# Designing a minibinder for a bacterial Activator of Hsp90 ATPase 1 family protein

Target sequence: MSSADATDATEDLVISRVIHAPVEQVWRAWSESDYVMRWWGPRQFTCPSAEMDFREGGTSLVAMRAPMEFGGGDTYNTWTYQRIVPSREIEYVLEFADKTGVKVDPAEVGMPPDMPAAMRNLVVLEDLGDGRTEVTITEFDWPVGQLREMSRMGMQQCFDKMAEIFEK

Starting binder: MNTEMVPFLLKTARKLYDESESIEEALKKLDELLEKAGYTKEERKIIINFARKELPKYQEELAKKTGIGGKKR

A model of the two together, with the target as the first chain:
């Protein structure tokens, strides 16, 4: 039995957002390159490329570009799909990569030592029945700390962009 | 997981620290940069808290390599 006070505690990070679009359209935001490129990236960052291999066992390679206020430059990660239930669930592992998709240690791309090298993600889409979809992402077993809060903020900002795709 | 801004944030914070007399001065400059870039107050708190924990580590690294970092607060 581990102590909660002085250990390397982990918690899932769970973020939900209601998107004003039918579930089939929100699915495209996770499966199609031109949609991913519109929402992947926190505030002021852009996604200059997304090479999607959206199938169980497939690996997508997605880029993120820093704005010039942060000196510019690109980073890459891979999304390797463990399970895909069409229009309902996407389970994947996110890892850091170079521009060719080869796995790199987080430290090689400037992350602090406590950054997880791989993150299991579960995305669930719930059809709300009125032209809206609730998207929930779970990032499993996050070490409690400031990096987890950075991911929360970054993913919330991504969801802001995703919501904007479907706003008129 | 979206932590892709972290390496760029660290690079920026370290640059601002190199140009500052103290960690607190660097954090103030970082906050101003983030505000100009459109980050909300709540977002800036998260980012600044992260930088506040990371800049002392950078300061320590500089002190080991050059001795320069030991002259700043």
């Amino acid at each position: 039995m581990s102590s909660a006070d002085a250990t390397d505690a982990t918690e899932d990070l769970v973020i939900s957002r209601v998107i004003h679009a039918p579930v089939e359209q929100v699915w495209r935001a996770w499966s199609e390159s031109d949609y991913v490129m519109r929402w992947w990236g926190p505030r002021q960052f852009t996604c200059p490329s997304a090479e999607m291999d959206f199938r169980e066992g497939g690996t997508s390679l997605v880029a993120m570009r820093a704005p010039m206020e942060f000196g510019g430059g690109d980073t890459y990660n891979t999304w390797t799909y463990q399970r895909i239930v069409p229009s309902r669930e996407i389970e994947y592992v996110l890892e850091f990569a170079d521009k060719t998709g080869v796995k790199v240690d987080p430290a090689e791309v400037g992350m602090p030592p406590d950054m997880p090298a791989a993150m299991r993600n579960l995305v669930v889409l719930e059809d709300l029945g009125d032209g809206r979809t609730e998207v929930t992402i779970t990032e499993f077993d996050w070490p409690v700390g400031q990096l987890r809060e950075m991911s929360r903020m970054g993913m919330q900002q991504c969801f802001d962009k995703m919501a904007e795709i479907f706003e008129k | 997981m979206n932590t892709e801004m972290v390496p760029f944030l660290l690079k920026t914070a370290r640059k601002l620290y190199d140009e500052s007399e103290s960690i607190e001065e660097a954090l103030k400059k970082l906050d101003e940069l983030l505000e100009k870039a459109g980050y909300t107050k709540e977002e800036r708190k998260i980012i600044i808290n992260f930088a506040r924990k990371e800049l002392p580590k950078y300061q320590e690294e500089l002190a080991k390599k050059t001795g320069i970092g030991g002259k700043k607060r």

All structures and binding effects here are computational predictions, with no experimental measurements behind them.

## E4Q, T12I and Y39F

Together, these binder swaps leave predicted affinity about the same. Q4, in the opening loop, keeps the hydrogen bond to target N77 but loses the one to T75. I12 touches target F70, as threonine does. Without its hydroxyl, F39 gives up the bond to the target's R43 backbone and rests against Q44 and F70, perhaps an even trade. The starting design remains the running best.

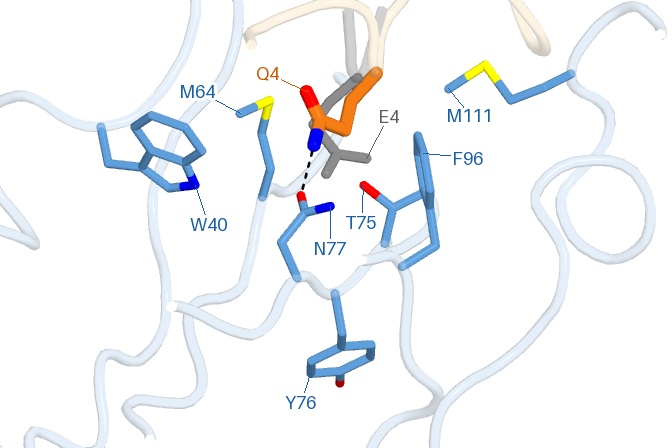
E4Q near target M64, T75 and N77, with the old side chain gray, the new one orange and target residues blue. Dashes in these pictures mark polar contacts in a single prediction; the description keeps to bonds found in a majority of the models.

## N2A

Predicted affinity barely moves with N2A. The binder's asparagine touches target W40, G154, M155 and C158, and its backbone bonds to S151. Alanine retains only G154 and M155, so the extra contacts appear dispensable. The swap is not kept.

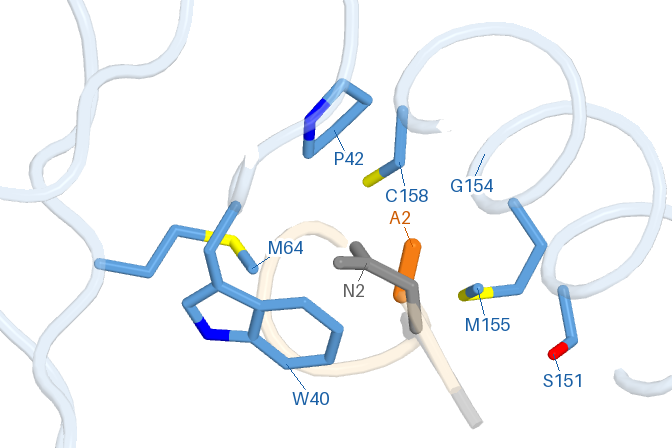
N2A beside target W40, G154, M155 and C158.

## E4P, M5L, V6I and E54R

This variant has essentially no predicted effect and is set aside. P4 exchanges hydrogen bonds to target T75 and N77 for contact with F45. In helix 1, L5 loses target M150 and I6 loses L147, while R54 in helix 3 gains a salt bridge to target D114. These gains and losses may cancel.

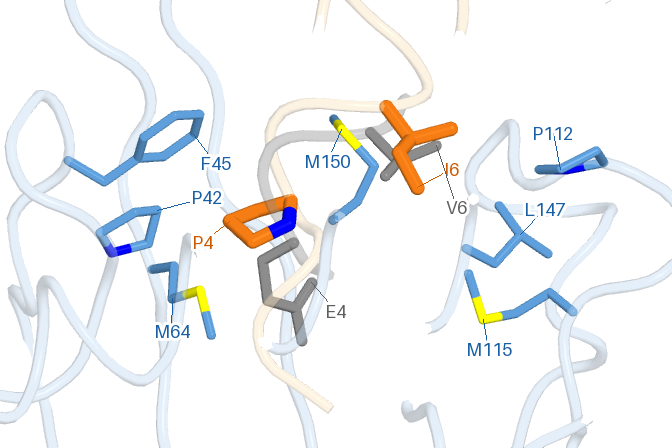
V6I and E4P among target F45, M64, P112, L147 and M150.

## N2H, L34K and F50V

Predicted affinity falls with this combination, so it is dropped. H2 adds a hydrogen bond to target E139, and K34 adds one to Q44. The smaller V50, however, no longer reaches target L147, and binder A37 loses its backbone bond to Q44. Thinner hydrophobic coverage could outweigh the new bonds, though no swap is isolated here.

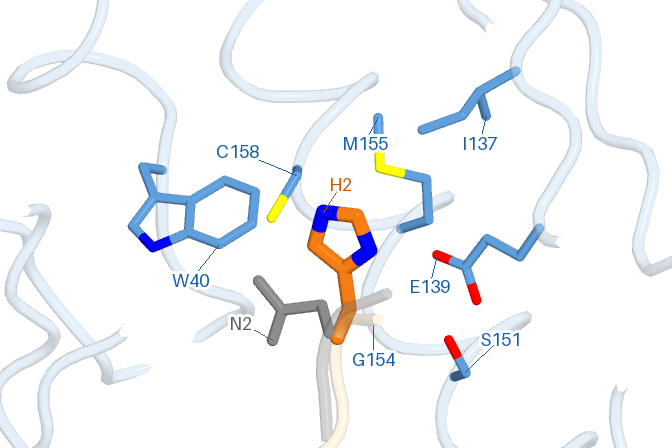
N2H near target W40, E139 and S151.

## F8Y

F8Y leaves predicted binding much as it is, and the running best stands. The helix 1 ring still meets target F45 and A66, but now touches F70 instead of G73 and T75. This edge of the site seems to accommodate a hydroxyl without rewarding it.

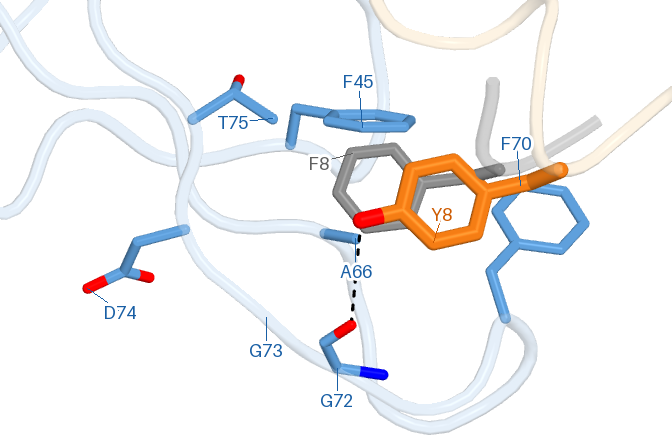
F8Y with target F45, A66, F70, G73 and T75.

## N2H

On its own, N2H is predicted to be about neutral and is not adopted. Histidine preserves asparagine's contacts and bonds to target E139, while binder M1 loses its backbone bond to target N121. This suggests that the earlier drop involves L34K, F50V or the combination.

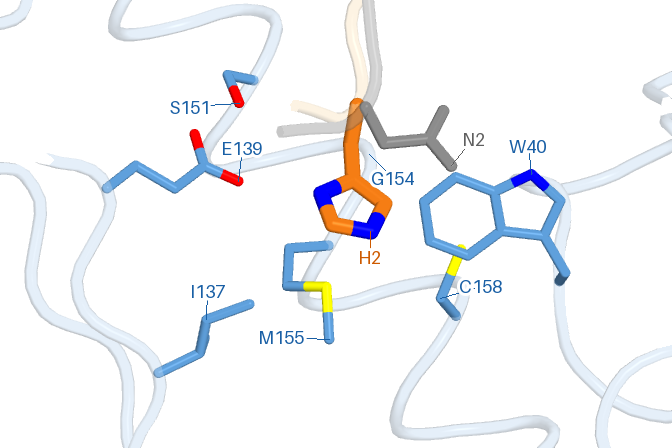
N2H alongside target E139, G154, M155 and C158.

## L10F, L34F and E43M

These swaps are predicted to weaken binding and are discarded. Binder L10 only grazes target G110 and P112, and F10 finds no lasting partner. F34 touches target F70, just as leucine does. M43 stays against target M153 but cannot form glutamate's salt bridge to R43 or its hydrogen bond to Q157. Polar links disappear with little in return, though the responsible swap is unclear.

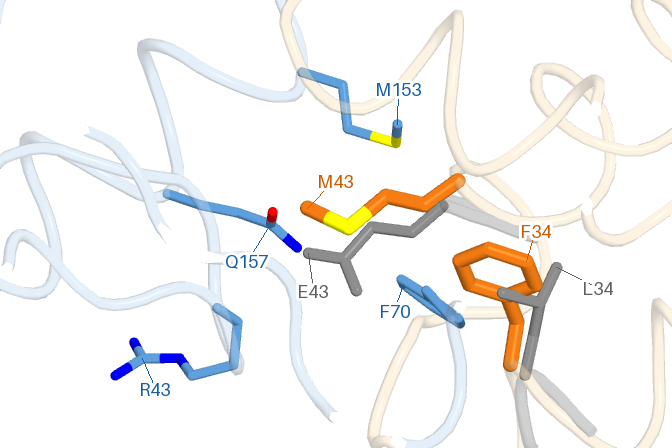
E43M and L34F with target R43, F70, M153 and Q157.

## M1Q, N2G and E43K

Predicted affinity holds roughly steady, and the running best is unchanged. Binder M1 nestles among target L94, F96, M119 and W142, whereas Q1 keeps only L94. G2 retains just the backbone bond to target S151, and K43 loses the salt bridge to target R43. The contacts don't explain why so much loss is tolerated, but neither M1 nor that salt bridge looks essential.

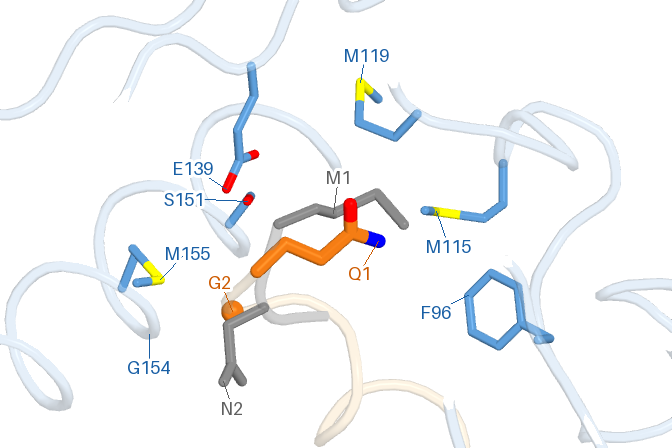
M1Q and N2G near target F96, M119, E139 and S151.

## L10A

Trimming L10 to alanine makes little predicted difference. The light brush with target G110 and P112 disappears, consistent with a peripheral position that contributes little. Leucine stays.

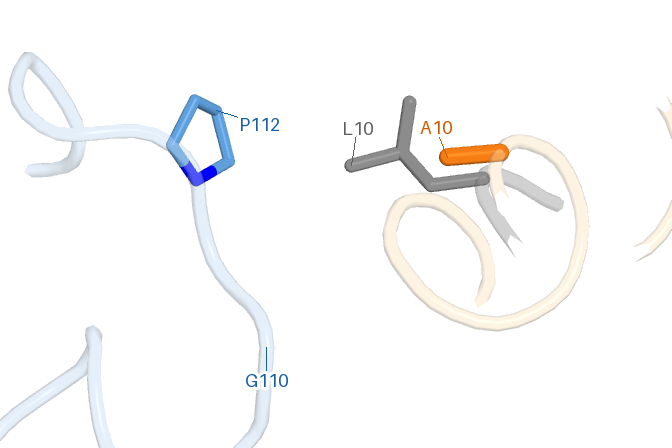
L10A opposite target G110 and P112.

## E4H, V6T, Y39L and F50W

Predicted affinity is far lower for this variant, which is dropped. Binder V6 fits among target M111, P112, L147 and M150; the similarly sized but polar T6 keeps only L147. The bulkier W50 loses target L147, H4 lacks glutamate's hydrogen bonds, and L39 loses target R43. Disturbing the hydrophobic patch is a plausible cause, although the swaps cannot be separated.

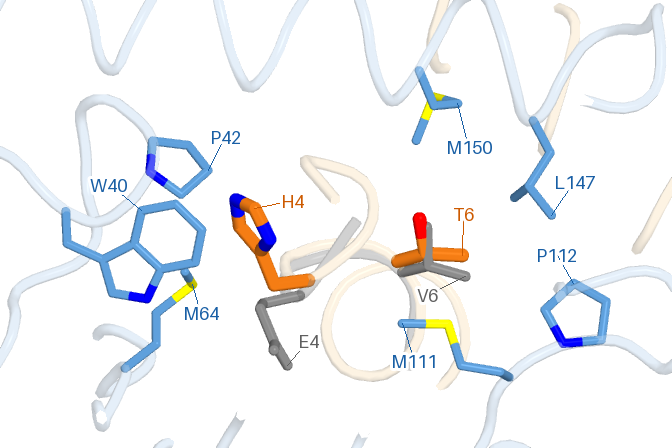
E4H and V6T among target W40, M64, M111, P112, L147 and M150.

## F8H

The predicted effect of F8H is negligible, so phenylalanine stays. Histidine holds on to target F45 and A66, loses G73 and T75, and hydrogen bonds to the F70 backbone. As with tyrosine, a more polar ring seems acceptable here.

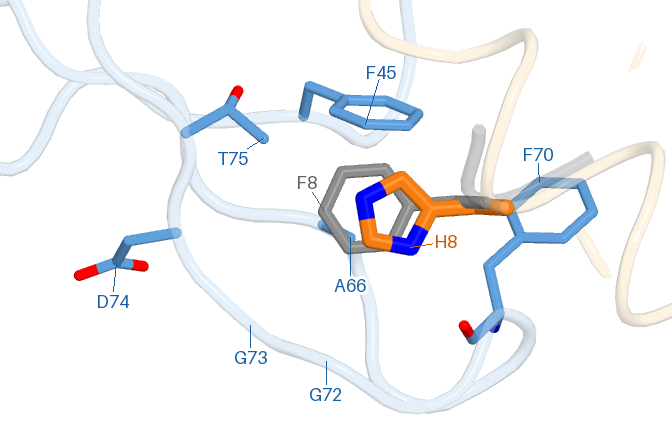
F8H beside target F45, A66 and F70.

## E4P, F8Y, L10F and E54D

Here the predicted effect is negative, and nothing carries forward. Y8 forms hydrogen bonds to target G73, D74 and T75, while P4 gives up those made by glutamate. F10 reaches target P112, and D54 makes no stable contact. L10F has now appeared in two weaker variants, making it a suspect, but the contacts offer no clear explanation.

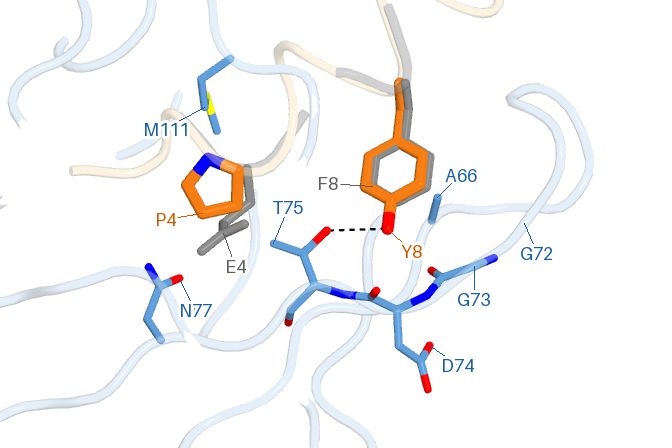
F8Y and E4P near target G73, D74, T75 and N77.

## N2Y, P7I, L9R and F50Y

Predicted affinity falls sharply, leaving the running best in place. Y2 loses target W40 and the backbone bond to S151. I7 loses target G110, and neighbouring binder V6 slips off P112. R9 brings a charged side chain against target M150, while Y50 retains phenylalanine's partners. Added bulk may unseat the start of helix 1.

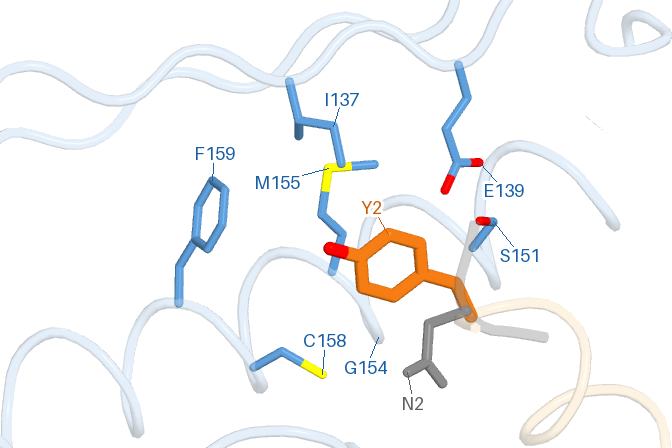
N2Y with target E139, S151, G154, M155 and C158.

## A37H

A37H is predicted to strengthen binding and becomes the running best. Alanine, in helix 2, contributes only a backbone bond to target Q44, whereas histidine reaches E69. Nearby, binder G38 gains a backbone bond to target R43 as Y39 lets go of it. This single swap suggests that a longer side chain can usefully engage the target's E69 loop.

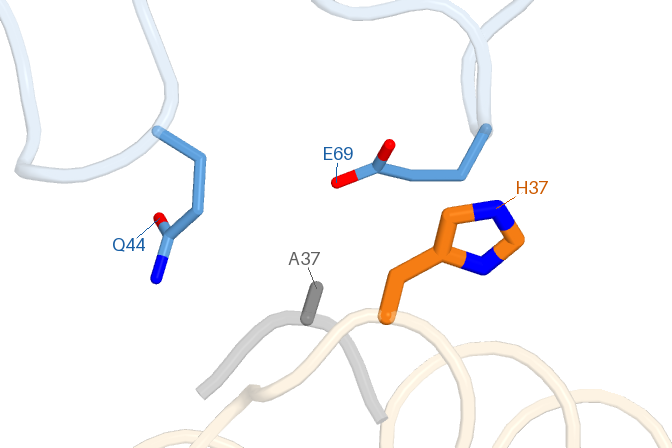
A37H with target Q44 and E69.

## M1S, E4G and M5H

Predicted affinity rises with these swaps, and all join H37 in the running best. S1 sheds most of methionine's contacts, keeping target W142. G4 bonds to target T75 through its backbone. H5 stays against target P42, F45 and M150 and adds a hydrogen bond to the M150 backbone. Smaller residues may let the opening loop settle while histidine anchors the helix, but the credit belongs to the set.

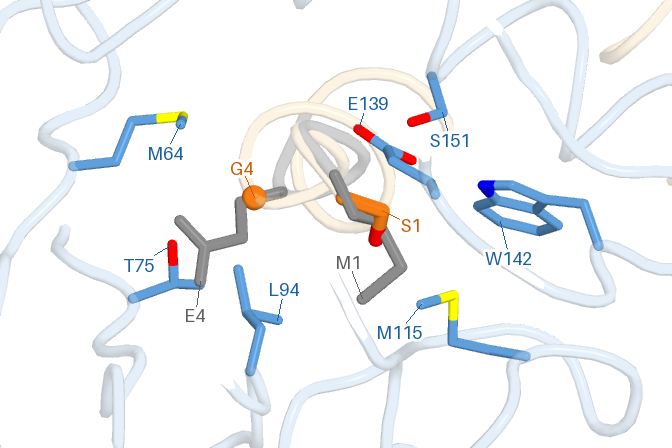
M1S and E4G near target M64, T75, L94 and W142.

## N2Y, P7L, F8T and I47W

This combination is predicted to weaken binding greatly and is not kept. Y2 loses target W40, G154 and M155, L7 loses V109, and the short T8 no longer covers G72 through T75. W47 finds only isoleucine's partners, target M150 and M153. Both variants combining N2Y with a replacement for P7 fare very poorly, so either change could be disruptive.

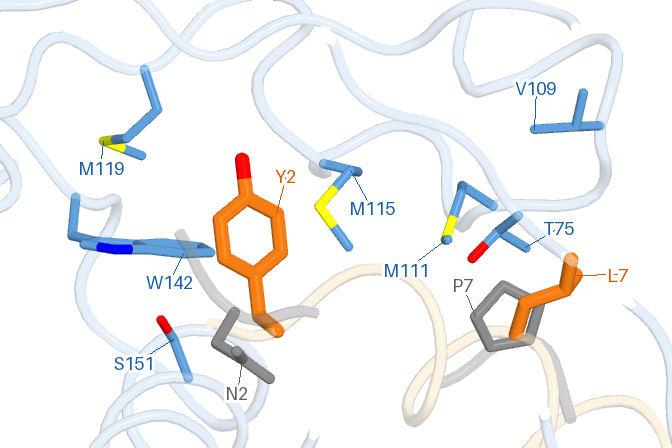
N2Y and P7L among target V109, M111, W142 and S151.

## F8M, E43I, F50L and E54D

Predicted affinity is about level, so the running best stands. Flexible M8 covers much of the ring's footprint and adds target M64. I43 loses the salt bridge to target R43, and L50 only skims L147 and M150. D54 withdraws from target P112 and the like-charged D114. Reduced repulsion might offset the losses; either way, an aromatic ring is not indispensable at binder position 8 or 50.

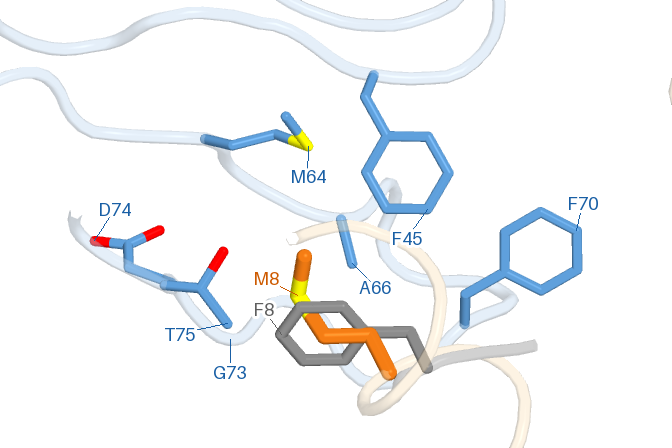
F8M with target F45, M64, A66 and T75.

## N2A, T3V, H37L and I46T

Predicted affinity is higher with this set, which becomes the running best. V3 replaces threonine's hydroxyl with a methyl and adds target F96 to its contacts with M111, M115, W142 and S151. L37 gives up a hydrogen bond to target E69 but lies against Q44, E69 and F70. A2 loses the backbone bond to target S151, and T46 keeps isoleucine's partners. Since N2A alone is neutral in the starting design, better nonpolar fit at positions 3 and 37 is a reasonable, unproven explanation.

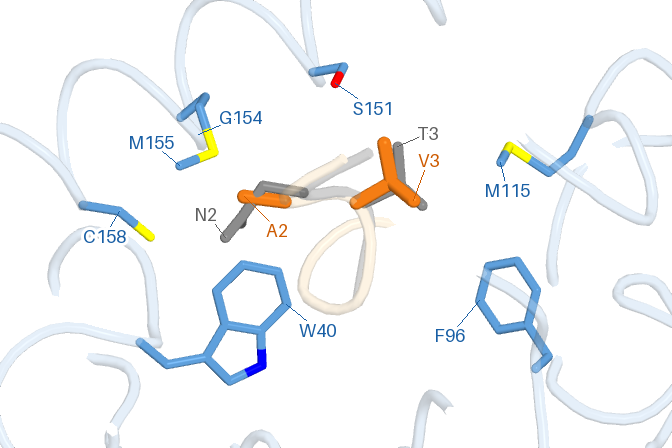
N2A and T3V among target W40, F96, M115, S151 and M155.

## The resulting design

The best design overall carries M1S, N2A, T3V, E4G, M5H, A37L and I46T. Its predicted affinity is far higher than the starting binder's, and its interface is modelled with confidence.

Final sequence: SAVGHVPFLLKTARKLYDESESIEEALKKLDELLEKLGYTKEERKTIINFARKELPKYQEELAKKTGIGGKKR

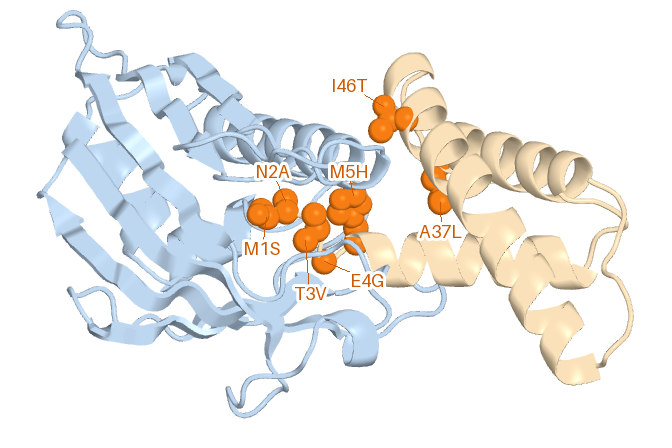
The final complex, with the target pale blue, the binder pale orange and side chains that differ from the start as orange spheres.

## What this target wants

The predictions favor a compact opening segment: small residues at binder positions 1, 2 and 4, valine at 3 facing target F96, M115 and W142, and histidine at 5 bonding to the M150 backbone. That support comes from combined swaps.

Binder V6 and P7 cover the hydrophobic patch around target M111, while I47 and F50 extend coverage along the helix bearing M150. Position 8 needs to cover target F45 and A66, and accepts a ring or methionine. At binder position 37, the predictions prefer histidine to alanine, and leucine works in the best combination, joining binder L33, L34 and Y39 around target F70.

The changes to avoid are tyrosine at 2, polar threonine at 6, replacing P7, shortening 8 to threonine, phenylalanine at 10, and larger rings at 47 or 50. Each appears only in weaker combinations, so none is individually proven harmful. Extra hydrogen bonds and salt bridges do not reliably raise predicted affinity; a close fit to the target's nonpolar surface seems the better guide.